# Designing a nanobody against a TlpA family disulfide reductase

A tryptophan, sitting just ahead of a pair of cysteines, is the landmark of this site on a TlpA family protein disulfide reductase from Ichthyocystis. The binder is a nanobody (VHH) of 117 residues, numbered sequentially along the chain rather than by an antibody scheme. All structures and outcomes here are computed, and none is measured.

Target sequence: MVGIDGKLATVRAEPGQVVFSNFWGTWCDSCEKEINLILGLYRDYFPLSVKFVSVAVDSIEDVVVFNKKKMITYPVYVSDISAIRFLLKYGDSSGVLPFTLVAHGRFRRAFVGELKDKAIREFIDKELCLVRKDVGL

Starting nanobody: QVQLVESGGGLVQAGGSLRLSCAASGITVKNYMLAWYRQDPGKQRALVARIYSDRMIYYDDSVKGRFTISRDNAKNTVHLQMNSLKPEDTAVYYCNAISNRTSEDYWGQGTQVTVSS

Predicted structure:
């Protein structure tokens, strides 16, 4: 994956860390509509050690222009069309965007299509609670 | 009322070519993610190719380099050019359109492609 600054990036998570991965494209109107929702999630959950991985299935040139226009604050990575194989494998049999994967350890939960703010927040809160019990209790 | 109507299927010898067409009505194909799926007997439909945008087109590995998906906005159609056909390409092929805005999806009735050895 390549960050929007053109540098190569490797995504790593700490043991037990909740990872929120969102796949999108500048060509995707549904993806654009949920950007403000994801900005809010980042603001609220990044301080709680949730790792955010934003992956644009797109050209780096288009993502750089789009990111400036939308003032995205979380890290954005760019992938070619091969990322669709990942979506197909992890619960998006149609290969459509947007697609979100929430993971920790071996746990994986896929969300196909636009996120609903209340539903995704309740889900993340639940998974954070489970991770804390495994570590602290 | 949205309709997708496939045509161009049939029987062809291995190594041959077919061009599948999908005529759309009730939608404008320009505003949709457009795809071809295949279905083998007893299996779920499998994605063969999808246009996300003019620059972002996905092909299944088994067809990459042999099949080409395209759209004709003026005729409101989607096409699948199938070259170097193999017996394992035999299946019912379905046209699919998914709205960029609403995620509503539409399907054609399917067209049979049969590749003889």

In the starting model, the nanobody's CDR1 and CDR2 gather around that tryptophan, W27. CDR2 also covers the target's helical I81, I84 and L88 and hydrogen-bonds to its loop at S94 and G95, while CDR3 lies against the target's D29 and S30. Each variant is compared with the baseline, the best design so far. Changed residues always belong to the binder, and the partners they touch belong to the target.

1. The first variant combines Y58F in CDR2 with S99N in CDR3. Y58 rests on I81, I84 and L88, while S99 has no steady partner. Predicted affinity stays about the same, and neither change is kept. F58 covers the same patch and adds R85, and N99 finds no lasting contact, so the tyrosine hydroxyl seems dispensable.

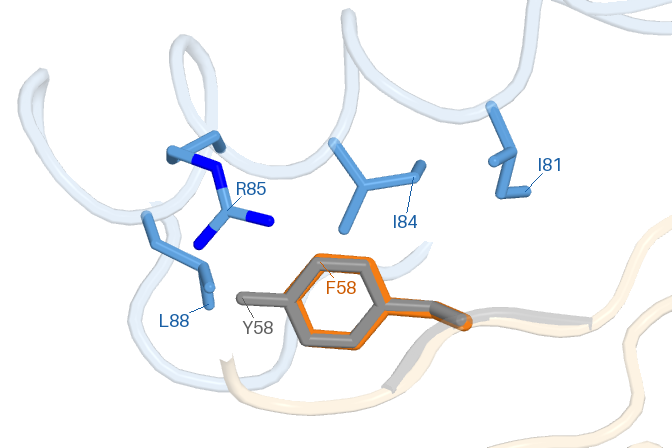
Y58F beside target I81, I84, R85 and L88, with the old side chain gray, the new one orange and target residues blue. These views use one predicted model apiece and draw its polar contacts as dashes; the text follows the consensus of the predictions, so the two can differ.

2. M33Q changes a CDR1 methionine that lies against W27 and V96. The predicted binding call is a gain, and this becomes the baseline. Q33 stays on W27 and hydrogen-bonds to the backbone of L97, while the binder's I98 now meets V96. Glutamine has roughly methionine's reach, and its amide probably helps by satisfying a main-chain group that methionine cannot.

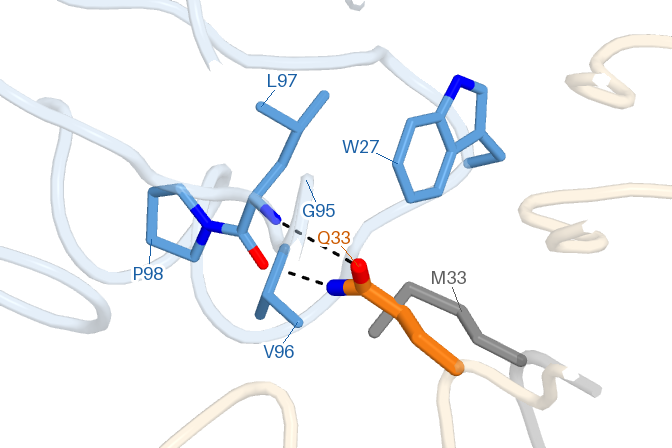
M33Q with target W27 and the stretch from G95 to P98.

3. Y58F, on the helical patch, is now paired with N100T in CDR3, where N100 hydrogen-bonds to S30 through its backbone. With both, the binder is predicted to hold the target more tightly, and both carry forward. T100 bonds to S30 and the L97 backbone, nestles against V96, L97 and G113, and pairs main chain to main chain with E114. F58 again adds R85. Threonine's hydroxyl and methyl suit such mixed surroundings and are the likelier source of the gain, though the change is not tested alone.

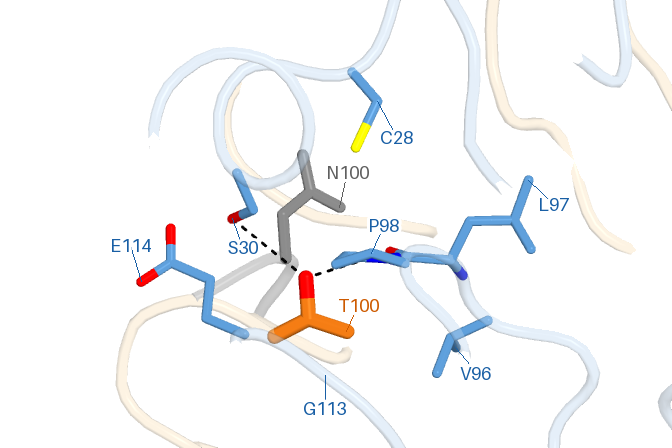
N100T among target S30, V96, L97, P98, G113 and E114.

4. R101S shortens a CDR3 arginine that touches E114 and the like-charged K33, and bonds to S30 through its backbone. Predicted affinity is essentially unchanged, so the baseline stands. S101 retains the S30 bond, but the side-chain contacts go, as does the pairing of the binder's T100 with E114. Relief of charge repulsion may offset those losses.

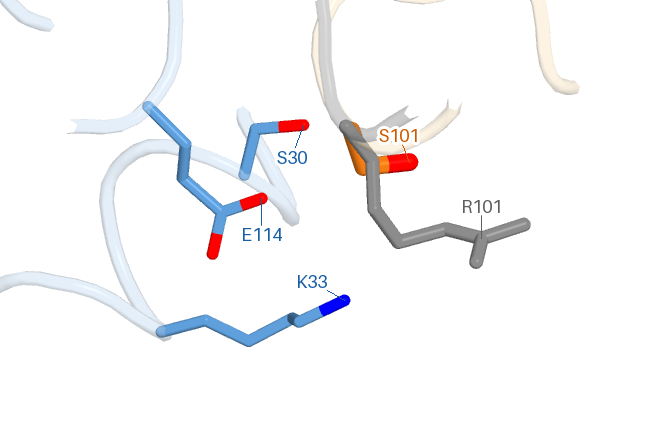
R101S near target S30, K33 and E114.

5. Y59F alters a CDR2 residue that only grazes R85, and S103N a CDR3 residue with no steady partner. The computed call is a gain, and the pair joins the baseline. F59 remains peripheral, whereas N103 reaches the backbone of V112. The binder's R101 picks up a backbone hydrogen bond with K116, while its T100 lets go of L97 and G113. The new bond to V112 is a plausible cause, but the two changes cannot be separated.

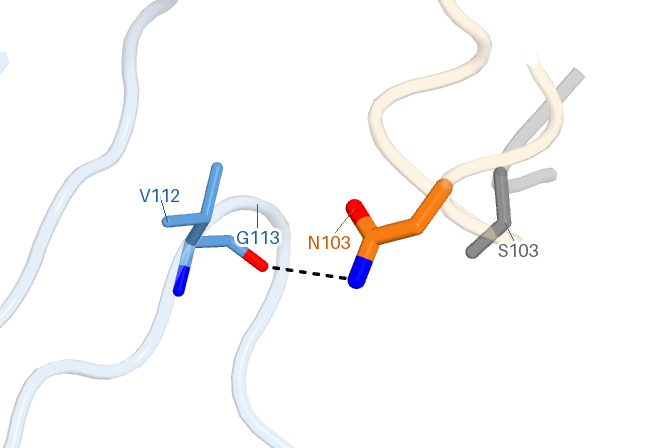
S103N alongside target V112 and G113.

6. R55K and I98V come next. R55, in CDR2, forms a salt bridge with D62, and I98, in CDR3, leans on V96. The binder is predicted to bind about as tightly as before, and the baseline is retained. K55 keeps the bridge and V98 keeps V96, so these conservative changes seem to do the same jobs despite some reshuffling nearby.

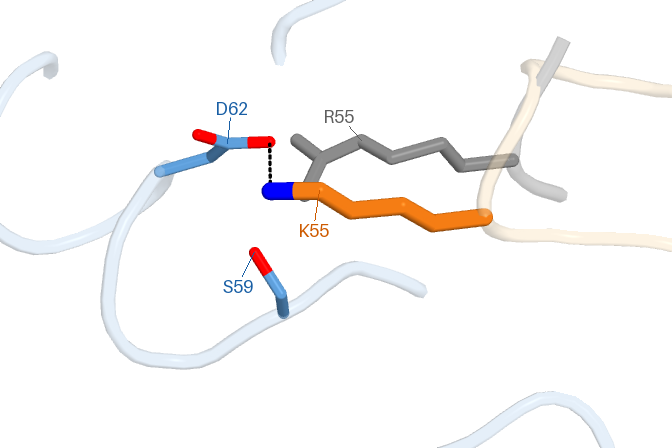
R55K near target S59 and D62.

7. This variant carries R50I and T100V. R50, in CDR2, bonds to the S94 backbone and lies along S94 and V96, while T100 bonds to S30 and E114 and touches V96 and P98. Predicted affinity goes down, and both changes are dropped. I50 only brushes the target, V100 keeps just V96, and the binder's Q33 leaves W27 and L97 for the S94 backbone. Neither new side chain can hydrogen-bond, which probably matters, though the cost cannot be divided between them.

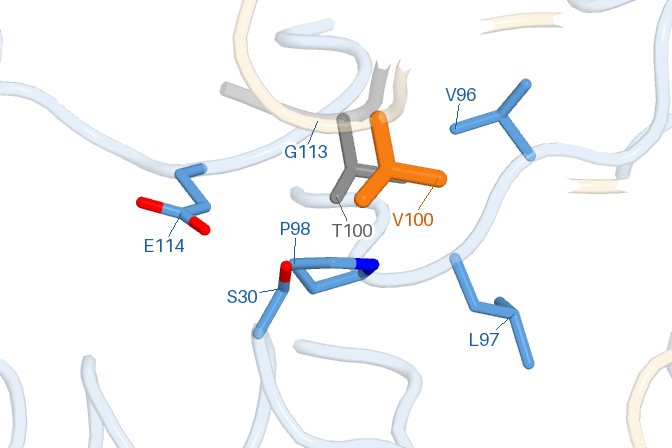
T100V with target S30, V96, L97, P98, G113 and E114.

8. R55K is combined with R101S, replacing the arginine that bridges to D62 and the one that now touches E114 and K116. The predicted call is no real change, and the baseline stays. K55 has no steady partner this time, and S101 only skims S30 and E114. Neither arginine appears to carry much of the interface.

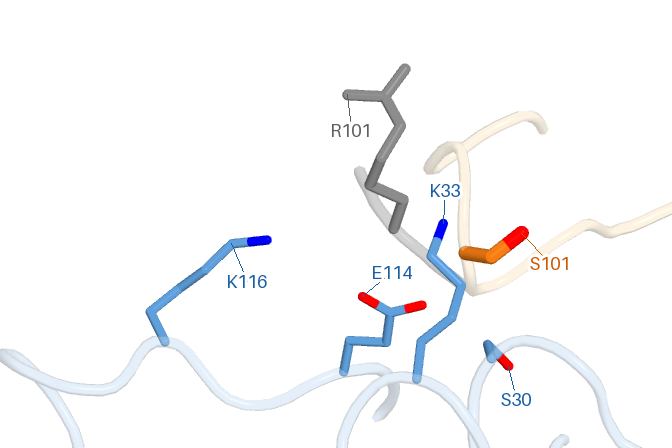
R101S amid target S30, K33, E114 and K116.

9. R50H alone replaces the arginine lying along S94 and V96. The modelled binder holds the target far less tightly, and the change is discarded. H50 preserves the S94 backbone bond and the V96 contact but no longer lies against S94, and the binder's Q33 slips off W27. These modest differences do not fully explain so large a drop. Arginine's length or charge may matter, as isoleucine also lacks both.

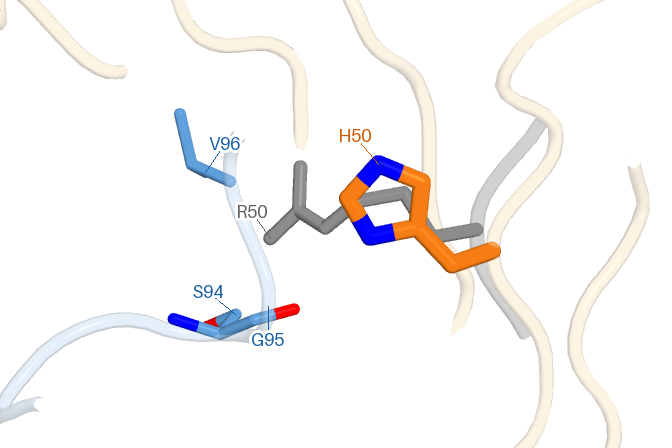
R50H against target S94, G95 and V96.

10. Y52R comes with the reversion F58Y. Y52, in CDR2, sits among W27, I81, I84 and G95 and bonds to the G95 backbone, while F58 covers I81, I84, R85 and L88. Predicted affinity falls steeply, and the baseline is unchanged. No reliable bound arrangement emerges, so there are no new contacts to read. Tyrosine served at position 58 earlier, so suspicion falls on placing a charge in the largely nonpolar niche of Y52.

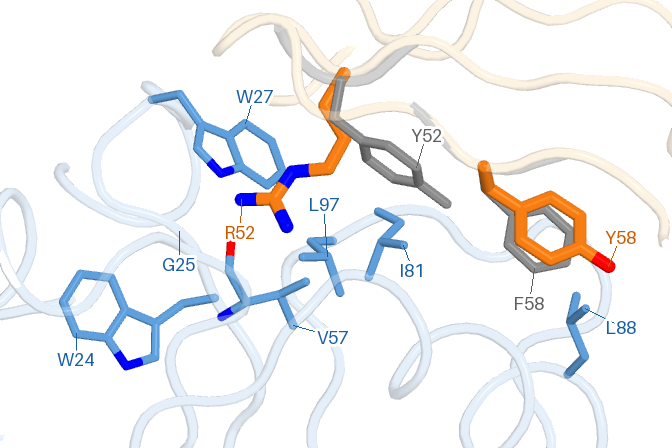
Y52R and F58Y, laid onto the earlier design's pose, with target W27, V57, I81, L88 and L97.

11. T100N and N103R both alter CDR3, where T100 engages S30, V96, P98 and E114, and N103 bonds to the V112 backbone. The computed call is a loss, and neither is kept. N100 still bonds to S30 and E114 and gains L97, while R103 still bonds to V112, so local contacts explain little. However, position 100 gives up V96, and the binder's R50 and Q33 lose packing, hinting at a poorer overall fit.

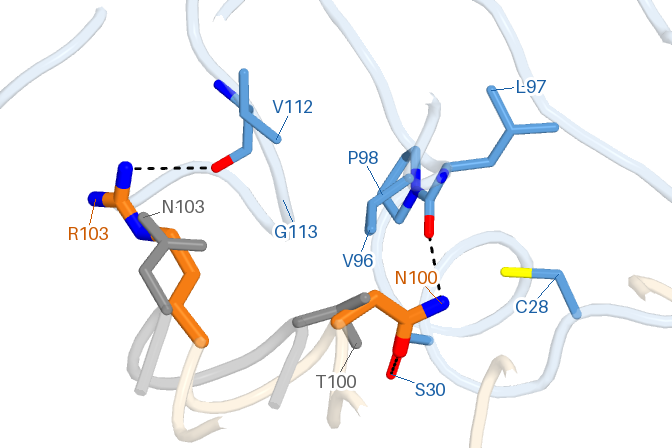
T100N and N103R with target S30, V96, L97, P98 and V112.

12. F59D and N103K put charges at a position that grazes R85 and at one bonded to V112. With them, the binder is predicted to bind much more weakly, and the baseline holds. D59 gains a salt bridge and a backbone hydrogen bond with R85, but K103 loses V112 and sits near the like-charged K116. The binder's F58 also comes off I81. The repulsion and lost contacts probably outweigh the new bridge.

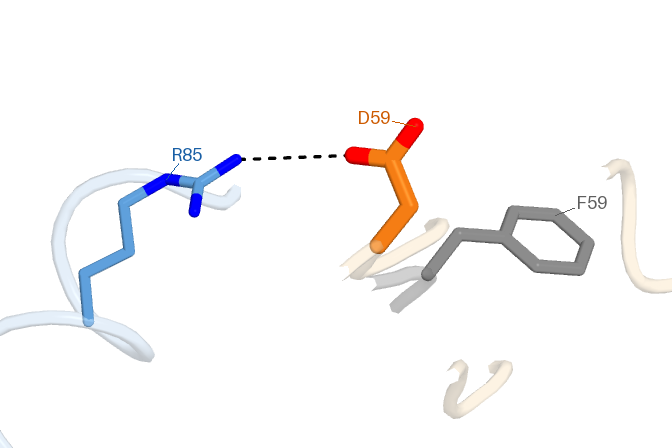
F59D next to target R85.

13. R101S is tried alone on the current baseline, where R101 touches E114 and makes a backbone hydrogen bond with K116. Predicted affinity stays about level, and arginine remains. S101 loses E114 but keeps the K116 bond, which suggests that the long side chain adds little.

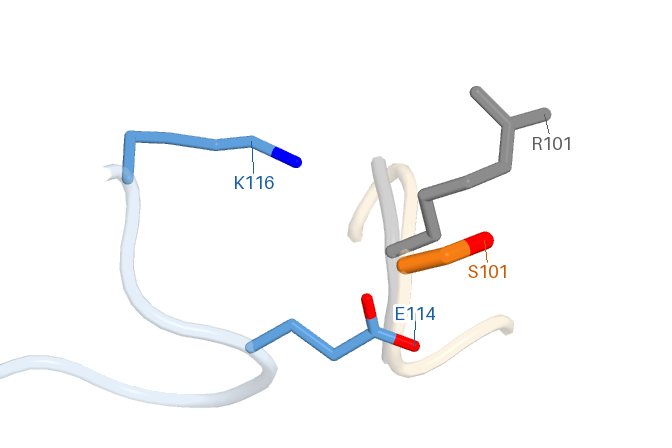
R101S beside target E114 and K116.

14. R55K alone changes the partner in the salt bridge with D62. The predicted call is no appreciable change, so the baseline stays. K55 barely reaches D62. Since lysine fares alike with or without the bridge, this ion pair is probably a minor contributor.

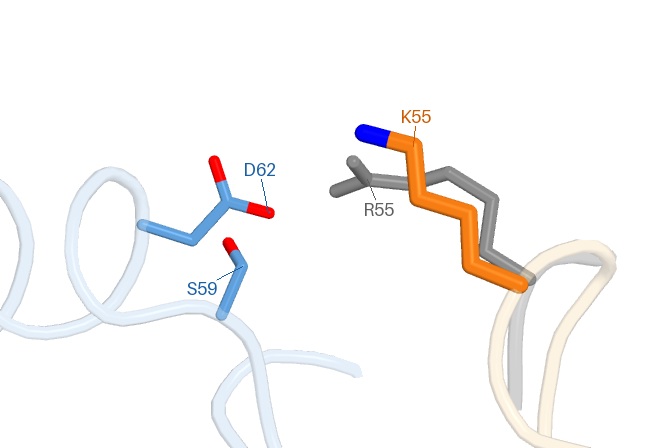
R55K with target S59 and D62.

15. Q33A trims the glutamine that touches W27, V96 and L97 and bonds to the L97 backbone. The modelled binder holds on far less tightly, and glutamine is retained. A33 has no steady contact, the binder's S53 leaves W27, and its T100 loses P98 and E114. Alanine seems too short to fill this space or keep its neighbours seated.

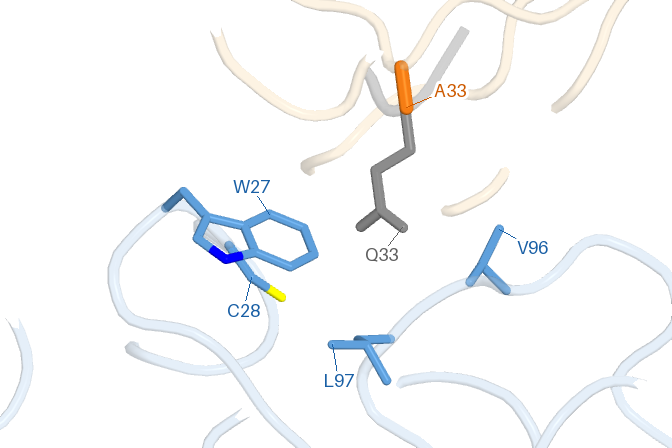
Q33A facing target W27, C28, V96 and L97.

16. Q33R and Y52H change two residues that flank W27, one bonded to the L97 backbone and the other to that of G95. Predicted affinity drops sharply, and both are rejected. The variant has no dependable modelled pose. Arginine may crowd position 33, and histidine may fall short of tyrosine's reach, but either or both could be responsible.

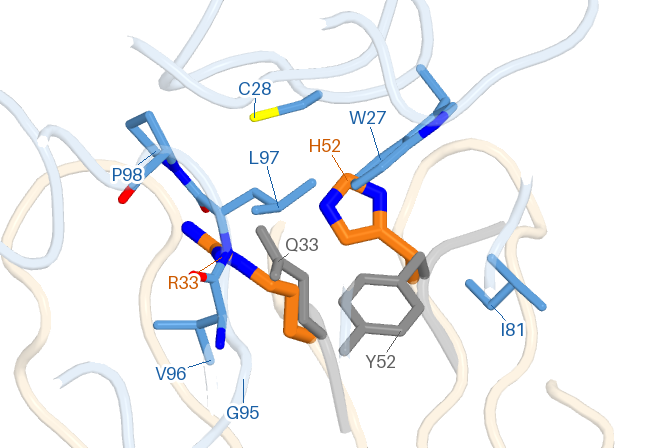
Q33R and Y52H, laid onto the earlier design's pose, with target W27, I81 and G95 to P98.

17. F58Q replaces the ring spread across I81, I84, R85 and L88. The computed call is a large loss, and phenylalanine stays. Q58 touches only I84, and the binder's framework residue L47 loses L88. As both tyrosine and phenylalanine are accommodated, this helical patch seems to need a broad aromatic face.

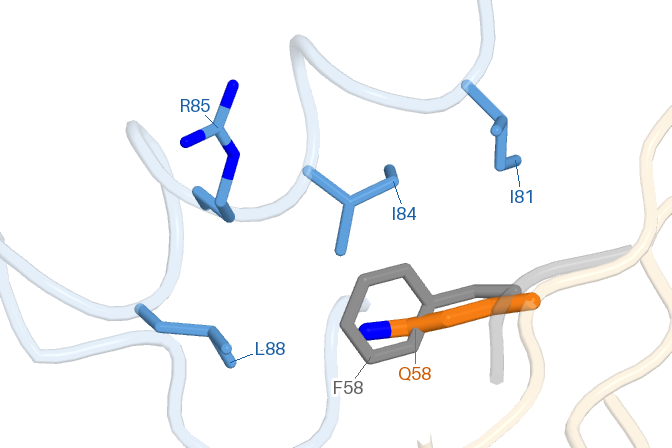
F58Q over target I81, I84, R85 and L88.

The best design is the baseline reached in variant 5, carrying M33Q, Y58F, Y59F, N100T and S103N. It is predicted to bind far better than the starting nanobody, with a confidently modelled interface.

Final nanobody: QVQLVESGGGLVQAGGSLRLSCAASGITVKNYQLAWYRQDPGKQRALVARIYSDRMIFFDDSVKGRFTISRDNAKNTVHLQMNSLKPEDTAVYYCNAISTRTNEDYWGQGTQVTVSS

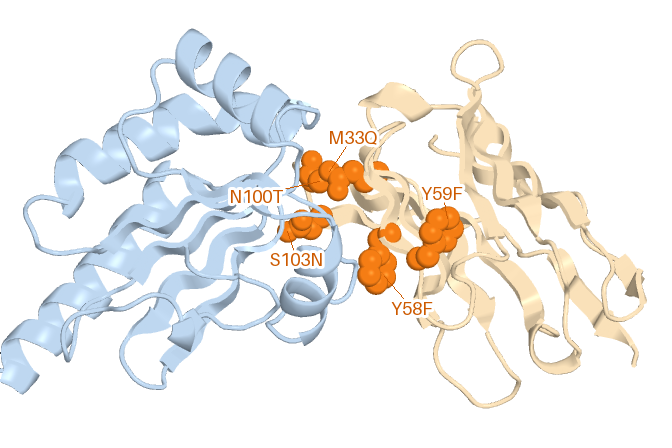
The whole final complex, with the target pale blue, the binder pale orange and side chains that differ from the start as orange spheres.

For this target, the predictions favor a binder that covers the nonpolar surface around W27 and hydrogen-bonds to the nearby main chain. The clearest preferences are glutamine at binder position 33, reaching the target's L97 backbone, arginine at 50, along its S94 and V96, and an aromatic ring at 58, over its I81, I84 and L88. Tyrosine at 52, threonine at 100 and asparagine at 103 are also favored, although that evidence comes from paired changes. Binder positions 55 and 101 tolerate the substitutions tried. The predictions argue against shortening 33 or 50, putting a polar side chain in place of the ring at 58, or giving up core contacts for a peripheral salt bridge. More tentatively, they disfavor positive charge at 33, 52 and 103.